# Designing a minibinder against a phage tail assembly protein

The target is a phage tail assembly protein from Burkholderiales, or possibly one domain of it.

Target sequence: MAKLTLKHPLVVGKTTIAHLTFREYTTAEDYLAFDKRGGVAQRIALIASMTGTDEELVKRLRGPDYRRAEKMADGLMAADEDEAGDGAGDESDTSPEDPQAAEAQKK

Starting binder: MSEEELERLFEEALRDSEDPKEGFLAFAYRIKNMASSMSEGEARRLIRKAKRVLERAAKKMGPKAEEFKWRAFRILGL

In silico complex, binder last:
């Protein structure tokens, strides 16, 4: 799991939320956020789903923390797109611009 | 942690919150925080106990608390 440490922790009652924890994978449930249609509203729903955080609480993120969370969510979506495009070809296993592919080859 | 201890934590969350909705959410986040430092099996058992606490509380508190329970469930991955 990938942790996002908040620069401005959120507080609910006496409970402090200092981190948002993103799953390392997405599910179809996360993609339900796209049914809501709307730039920021869609992103809030996506972040909430990926971290198990209430949408009202995600709305309270200070701007810089929101942007970092959005970036992490976008990264997960980009990885999905990349993996989905690999379904037919062997090129996806190599990811030529990725050191992992080069490292996998050094034996 | 016992279910009885979790029930005490829930009651504390209600006392410490401005309204019942915030109490349910605060409790859920506290449990989520605790679970994040546990093994997968321990976390699952903790969350199952927390689920029962929330179910009983919502039953006692009336129809509005059902919404609060469901929001807490979503936080816990239920």
């Amino acid at each position: 799991m990938a942790k996002l440490t908040l620069k401005h922790p959120l507080v609910v009652g006496k409970t402090t939320i200092a981190h948002l924890t993103f799953r390392e994978y997405t599910t179809a449930e996360d993609y339900l956020a796209f049914d809501k249609r709307g730039g920021v509203a869609q992103r809030i729903a996506l972040i909430a789903s990926m971290t198990g955080t209430d949408e009202e609480l995600v709305k309270r993120l200070r701007g810089p923390d929101y942007r970092r969370a959005e970036k992490m969510a976008d990264g997960l979506m980009a990885a999905d797109e990349d993996e989905a495009g690999d379904g037919a070809g062997d090129e996806s296993d190599t990811s030529p611009e990725d050191p992992q592919a080069a490292e996998a080859q050094k034996k | 942690m016992s279910e009885e201890e979790l029930e005490r934590l829930f009651e504390e969350a209600l006392r410490d919150s401005e309204d019942p909705k915030e109490g349910f959410l605060a409790f859920a986040y506290r449990i989520k925080n605790m679970a994040s430092s546990m093994s997968e099996g321990e976390a699952r058992r903790l969350i199952r106990k927390a689920k029962r606490v929330l179910e009983r509380a919502a039953k006692k508190m009336g129809p509005k608390a059902e919404e609060f329970k469901w929001r807490a469930f979503r936080i816990l991955g239920l």

Every structure and outcome here reflects a computational prediction of the interface, not a laboratory measurement.

## M1P/Y29V

The first candidate, M1P/Y29V, ranks far higher than the starting design and becomes the baseline, the design on which further substitutions are made.

On binder helix 2, Y29 lies against target V12, I17, T53 and L57 and hydrogen-bonds to the backbone of target D54. The smaller valine rests on target T15 and I17. Binder I75 gains contact with target T53, while binder A26 loses a backbone hydrogen bond to target T15. Removing the aromatic ring may let the surfaces settle together more comfortably. Binder position 1 makes no lasting contact in either form.

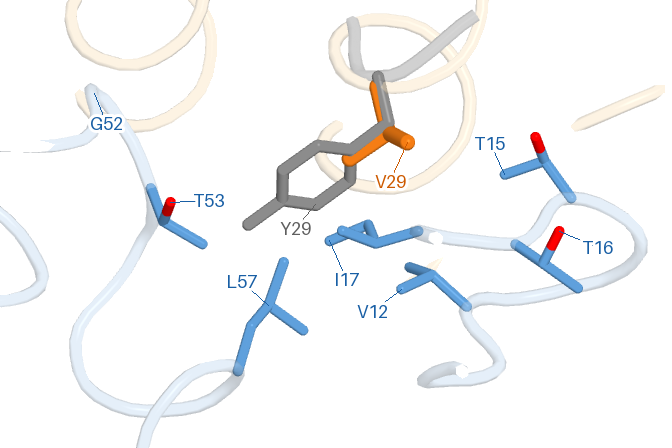
Binder Y29V near target V12, T15, I17 and L57, with the old side chain gray, the new one orange and target residues blue. These views use one predicted model apiece and draw its polar contacts as dashes; a bond that most other predictions lack is treated as absent in the text.

## D16R/K21A/K32L

D16R/K21A/K32L is expected to hurt greatly, and the baseline stays.

In the baseline, binder D16 touches target K14, binder K21 forms a salt bridge with target E56, and binder K32 hydrogen-bonds to the target backbone at T51 and G52. Arginine brings positive charge toward a lysine, and neither alanine nor leucine can make polar side-chain bonds. Any of these could matter, but the candidate has no reliable predicted placement to inspect.

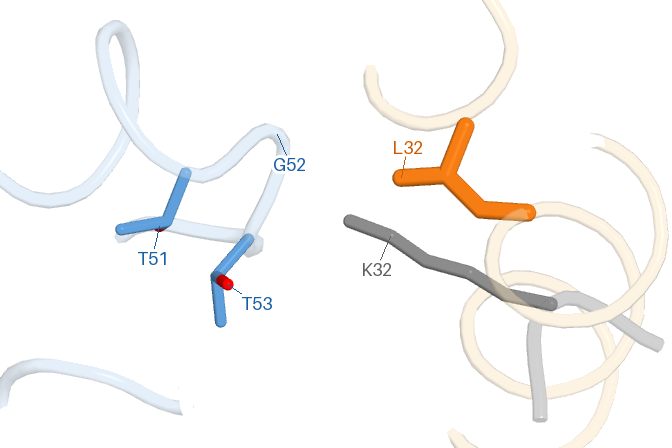
Binder K32L beside target T51, G52 and T53.

## D16E/E22Q

D16E/E22Q ranks far lower and is dropped.

Both substitutions look conservative, yet the binder's position on the target becomes uncertain. Glutamine removes the charge that binder E22 uses to pair with target R60, while D16E lengthens the side chain next to target K14. Losing the salt bridge is a plausible cause, though the two effects cannot be separated.

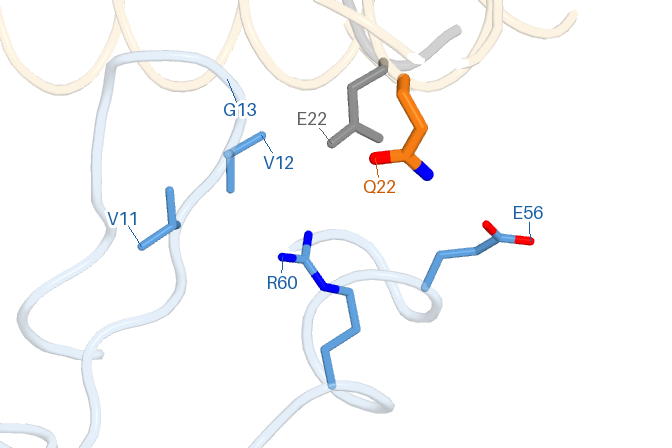
Binder E22Q with target V12, E56 and R60.

## E22N/K32R/R71Y

With E22N/K32R/R71Y, the design falls far below the baseline.

No dependable model of the complex emerges. Asparagine cannot replace the salt bridge from binder E22 to target R60, nor can tyrosine replace those from binder R71, on helix 4, to target D54 and E56. These losses of complementary charge are likelier explanations than K32R, which stays positive.

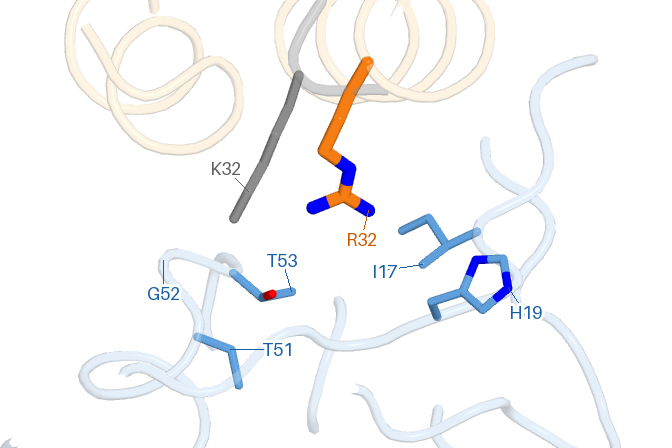
Binder K32R near target I17, T51, G52 and T53.

## V29Y

Restoring tyrosine with V29Y ranks far lower, so valine stays.

The ring again meets target V12, I17 and L57, and the hydrogen bond to the target D54 backbone returns, as does the one between binder A26 and target T15. However, binder K21, L25 and I75 lose their packing against target E56, L57 and T53, respectively. Tyrosine seems to make its own contacts at the expense of others. Because binder P1 is still present, this reversal points to Y29V as the source of the earlier gain.

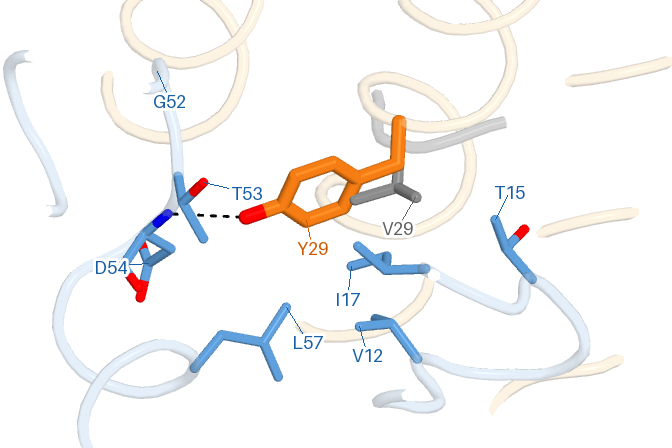
Binder V29Y among target V12, I17, D54 and L57.

## N33Q

N33Q is expected to help, and it joins the baseline.

At this position on binder helix 2, both amides hydrogen-bond to the backbone of target T16, in a strand. Glutamine is one methylene longer and may reach it with less strain. Elsewhere, binder D16 gains a salt bridge with target K14, which could also contribute.

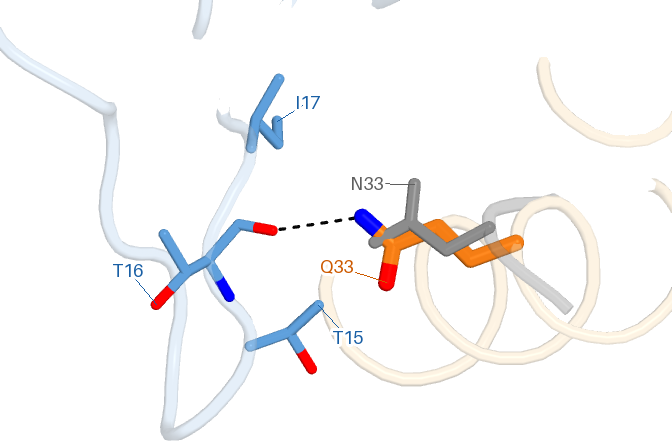
Binder N33Q alongside target T15, T16 and I17.

## D16A/K21L/E22D

D16A/K21L/E22D ranks higher, and all three substitutions are carried forward.

Binder A16, on helix 1, gives up the salt bridge with target K14 but nestles against the target loop at G13 and K14. Binder L21 keeps contact with target E56 without pairing charges, and binder D22 preserves both the contact with target V12 and the salt bridge with target R60. Target E56 also loses its bridge to binder R71 and gains packing from binder L25.

Exposed salt bridges compete with water, so trading some for close packing may be favorable. No single substitution can take the credit.

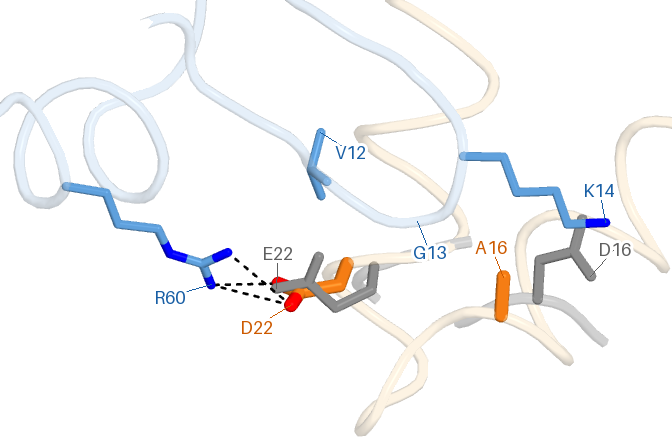
Binder E22D and D16A with target V12, G13, K14 and R60.

## A13L

A13L ranks lower than the new baseline and is not kept.

On binder helix 1, A13 has no persistent target contact. Leucine reaches target K14, and binder R30 gains a hydrogen bond to that residue's backbone. These added contacts do not explain the decline, a reminder that touching more of the target need not improve a design.

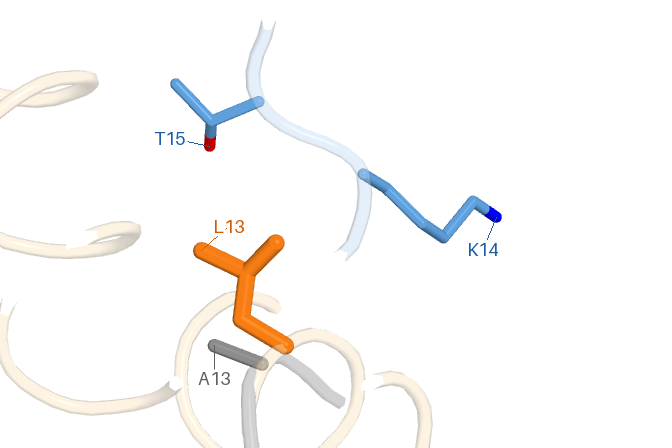
Binder A13L next to target K14 and T15.

## A13L/K32R

The pair A13L/K32R is expected to hurt, leaving the baseline unchanged.

Binder L13 again meets target K14, and binder R30 now hydrogen-bonds to target T15 and the K14 backbone. Binder R32 bonds to the target backbone at T51 and G52, where lysine reaches only G52. The extra bonds apparently fail to offset the cost seen with A13L alone.

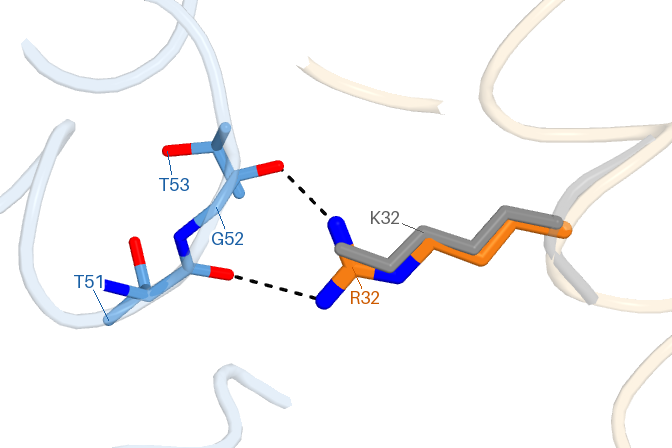
Binder K32R facing target T51, G52 and T53.

## A13L/R45E

A13L/R45E also ranks lower and is set aside.

Position 45, on binder helix 3, has no stable contact with the target whichever charge it carries. Binder L13 and R30 engage target K14 as they do with A13L alone, so the shared leucine is the likely liability.

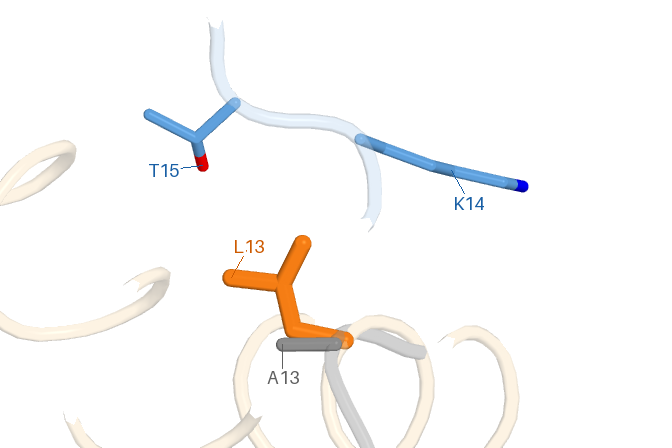
Binder A13L with target K14 and T15.

## A16S/L25K/R30E

A16S/L25K/R30E ranks far below the baseline.

Binder L25 normally sits against target D54, E56 and L57. Lysine might seem suited to the two acids, but it also brings charge to a hydrophobic contact. Serine adds polarity beside target G13 and K14, and R30E reverses a charge that only grazes target T15. With the candidate's placement unresolved, disrupted packing at binder position 25 is only a reasonable guess.

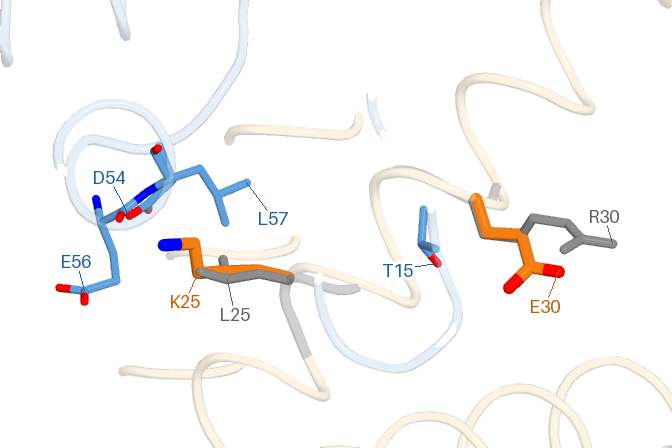
Binder L25K and R30E laid onto the baseline pose, near target T15, D54, E56 and L57.

## K32R/S37R

K32R/S37R ranks about level with the baseline and is not adopted.

Binder R32 adds a hydrogen bond to the target T51 backbone while keeping the one to target G52. Farther along helix 2, neither serine nor arginine at position 37 holds a target contact. The additional positive charge appears to find no partner.

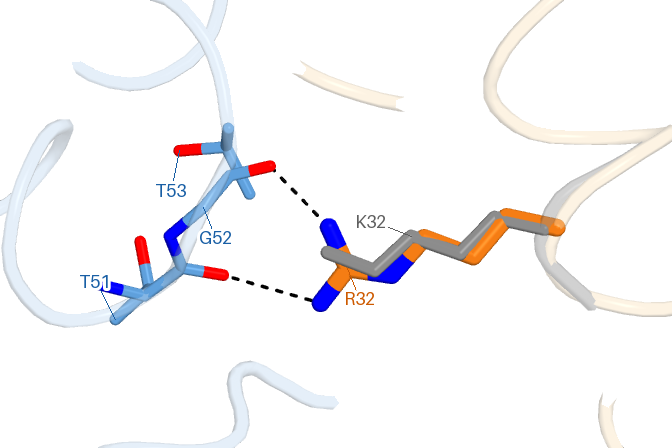
Binder K32R close to target T51, G52 and T53.

## E12W/A16Y/Q33T

A large setback is expected from E12W/A16Y/Q33T, which is discarded.

Tryptophan removes the charge that pairs binder E12 with target K14. Tyrosine adds bulk where binder A16 fits against target G13 and K14, and threonine may be too short to reach the target T16 backbone as glutamine does. These are inferences from the baseline, since the new complex cannot be modelled with confidence.

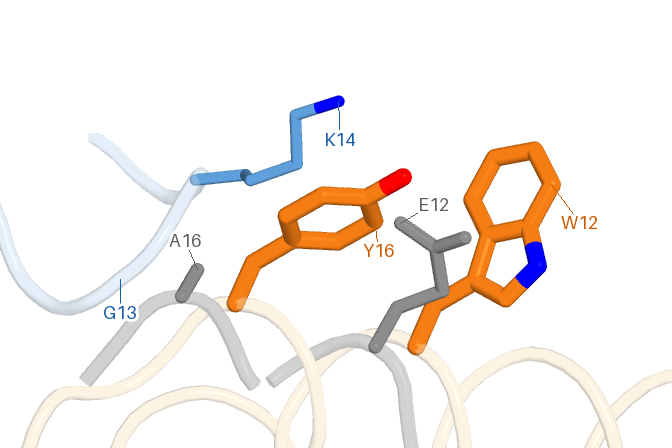
Binder A16Y and E12W beside target G13 and K14.

## D22E/V29Y/Q33N

Returning to three starting residues with D22E/V29Y/Q33N ranks far lower.

The predicted arrangement is unreliable, but earlier comparisons offer a reading: valine outranks tyrosine near target I17, and glutamine outranks asparagine at the target T16 backbone. D22E retains the negative charge facing target R60, making it a less obvious suspect.

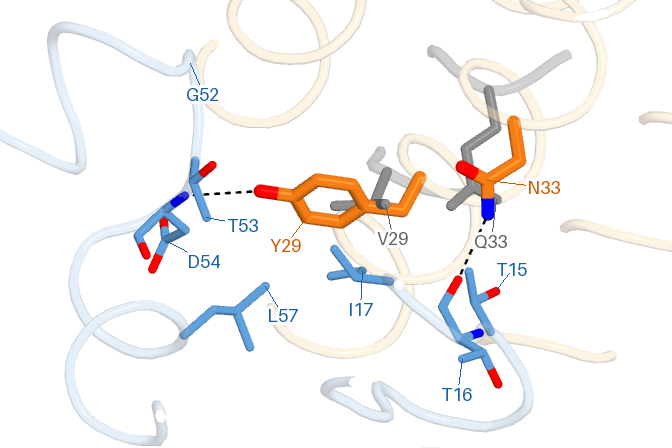
Binder V29Y and Q33N with target T15, T16, I17 and L57.

## K32R

On its own, K32R leaves the ranking essentially unchanged, so lysine remains.

Arginine's branched guanidinium group hydrogen-bonds to the target backbone at both T51 and G52, compared with G52 alone for lysine. Either long, positive donor seems adequate. This supports reading K32R as a bystander in the earlier combinations.

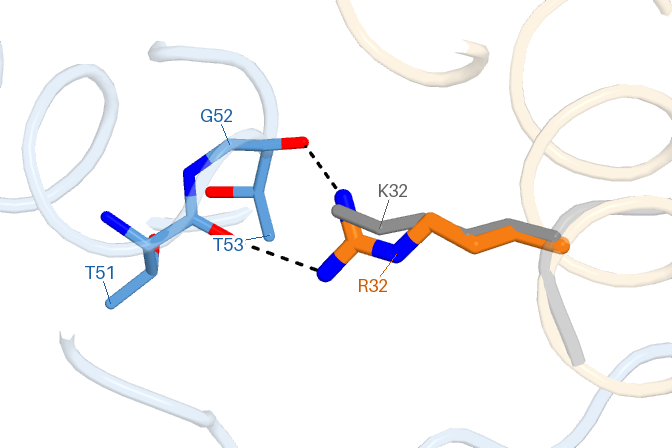
Binder K32R and target T51, G52 and T53.

## D22V/V29L/Q33S

D22V/V29L/Q33S is expected to hurt severely and is not retained.

Valine at binder position 22 cannot form a salt bridge with target R60, and serine at 33 may fall short of the target T16 backbone. V29L reshapes the side chain facing target T15 and I17. The candidate finds no convincing position on the target, and the effect of leucine alone remains unknown.

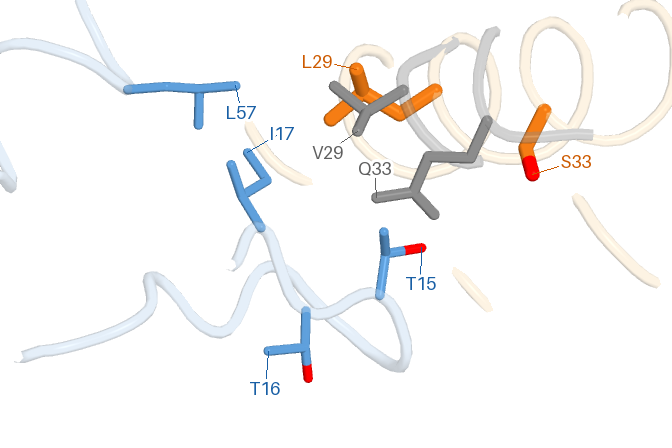
Binder V29L and Q33S near target T15, T16, I17 and L57.

## S17H/L21H/A26F

The candidate S17H/L21H/A26F ranks far lower than the baseline.

Binder A26 lies close to the target in the baseline, touching target V12 and making a backbone hydrogen bond with target T15. Phenylalanine may not fit there. The histidines alter the packing of binder L21 on target E56 and the glancing contact of binder loop residue S17 with target G13. Crowding is plausible, though the candidate's geometry is too uncertain to confirm it.

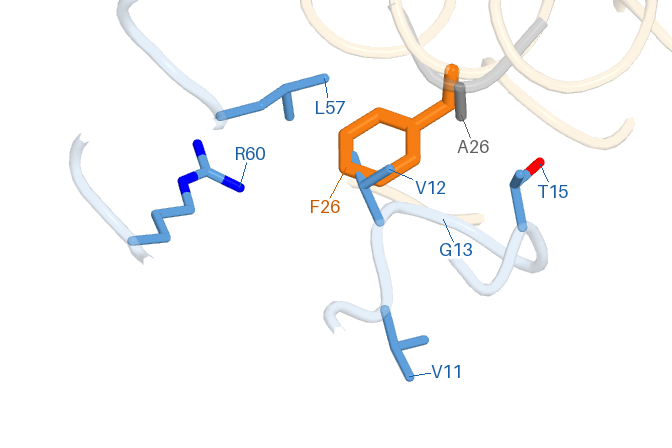
Binder A26F superimposed on the baseline pose, with target V12, G13, T15 and R60.

## L21F/A26V/R71D

L21F/A26V/R71D drops far down the ranking, and the baseline holds.

R71D replaces a salt bridge to target D54 with potential repulsion between acids. A26V adds a branched side chain beside target V12, and L21F puts a ring by target E56. Without a trustworthy model of the complex, charge and crowding both remain possible causes.

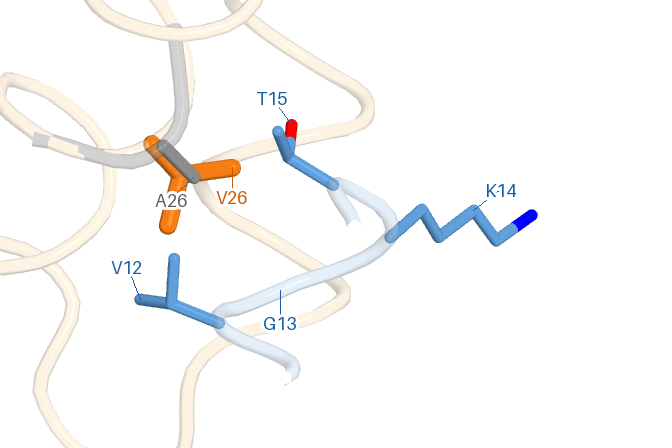
Binder A26V placed on the baseline pose, beside target V12, G13, K14 and T15.

## E12R/V29M

E12R/V29M ranks about the same as the baseline, which is kept.

Binder R12 loses the salt bridge that glutamate makes with target K14. Binder M29 keeps contact with target I17 and exchanges target T15 for T53 and L57. The substitutions could each be neutral or could cancel. Either way, position 29 appears to accept a longer, flexible side chain, suggesting that tyrosine's difficulty involves its rigid shape or polar tip.

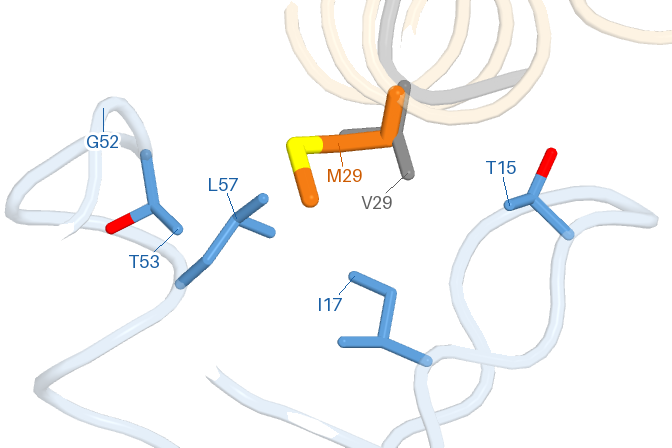
Binder V29M among target T15, I17, T53 and L57.

## The final design

The best design is the baseline established by D16A/K21L/E22D. Relative to the start it carries M1P/D16A/K21L/E22D/Y29V/N33Q, ranks far higher, and has a confidently predicted interface.

Final binder: PSEEELERLFEEALRASEDPLDGFLAFAVRIKQMASSMSEGEARRLIRKAKRVLERAAKKMGPKAEEFKWRAFRILGL

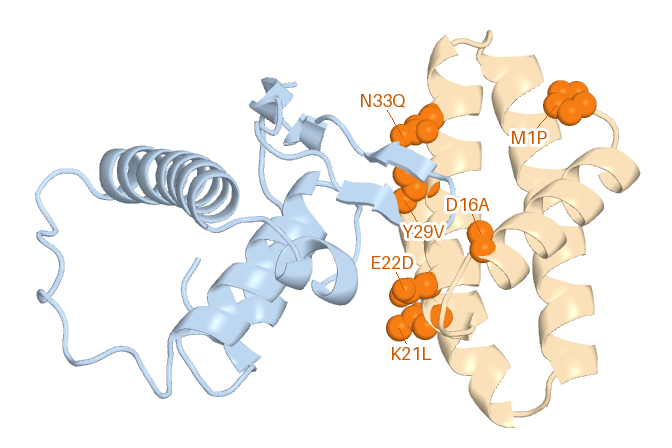
The whole final complex, with the target pale blue, the binder pale orange and side chains that differ from the start as orange spheres.

## What this target wants from a binder

The predictions favor an interface centered on binder helix 2. The clearest preferences are valine over tyrosine at position 29, against target T15 and I17, and glutamine over asparagine at 33, at the target T16 backbone. Methionine may also serve at binder position 29, and either lysine or arginine at 32 suits the target backbone around G52.

Other preferences rest on grouped substitutions and modelled contacts. They favor small residues at binder positions 16 and 26, near target V12 through T15, and nonpolar packing from binder L21, L25 and I75 across target T53, D54, E56 and L57. They also favor an acid at binder position 22 for target R60 and arginine at binder position 71 for target D54. The salt bridges to target E56 appear dispensable, and the one from binder E12 to target K14 may be too.

The predictions disfavor tyrosine at binder position 29 and leucine at 13. Less certainly, they argue against bulk at 16 or 26, lysine at 25, short side chains at 33, and removing or reversing the charges at 22 and 71.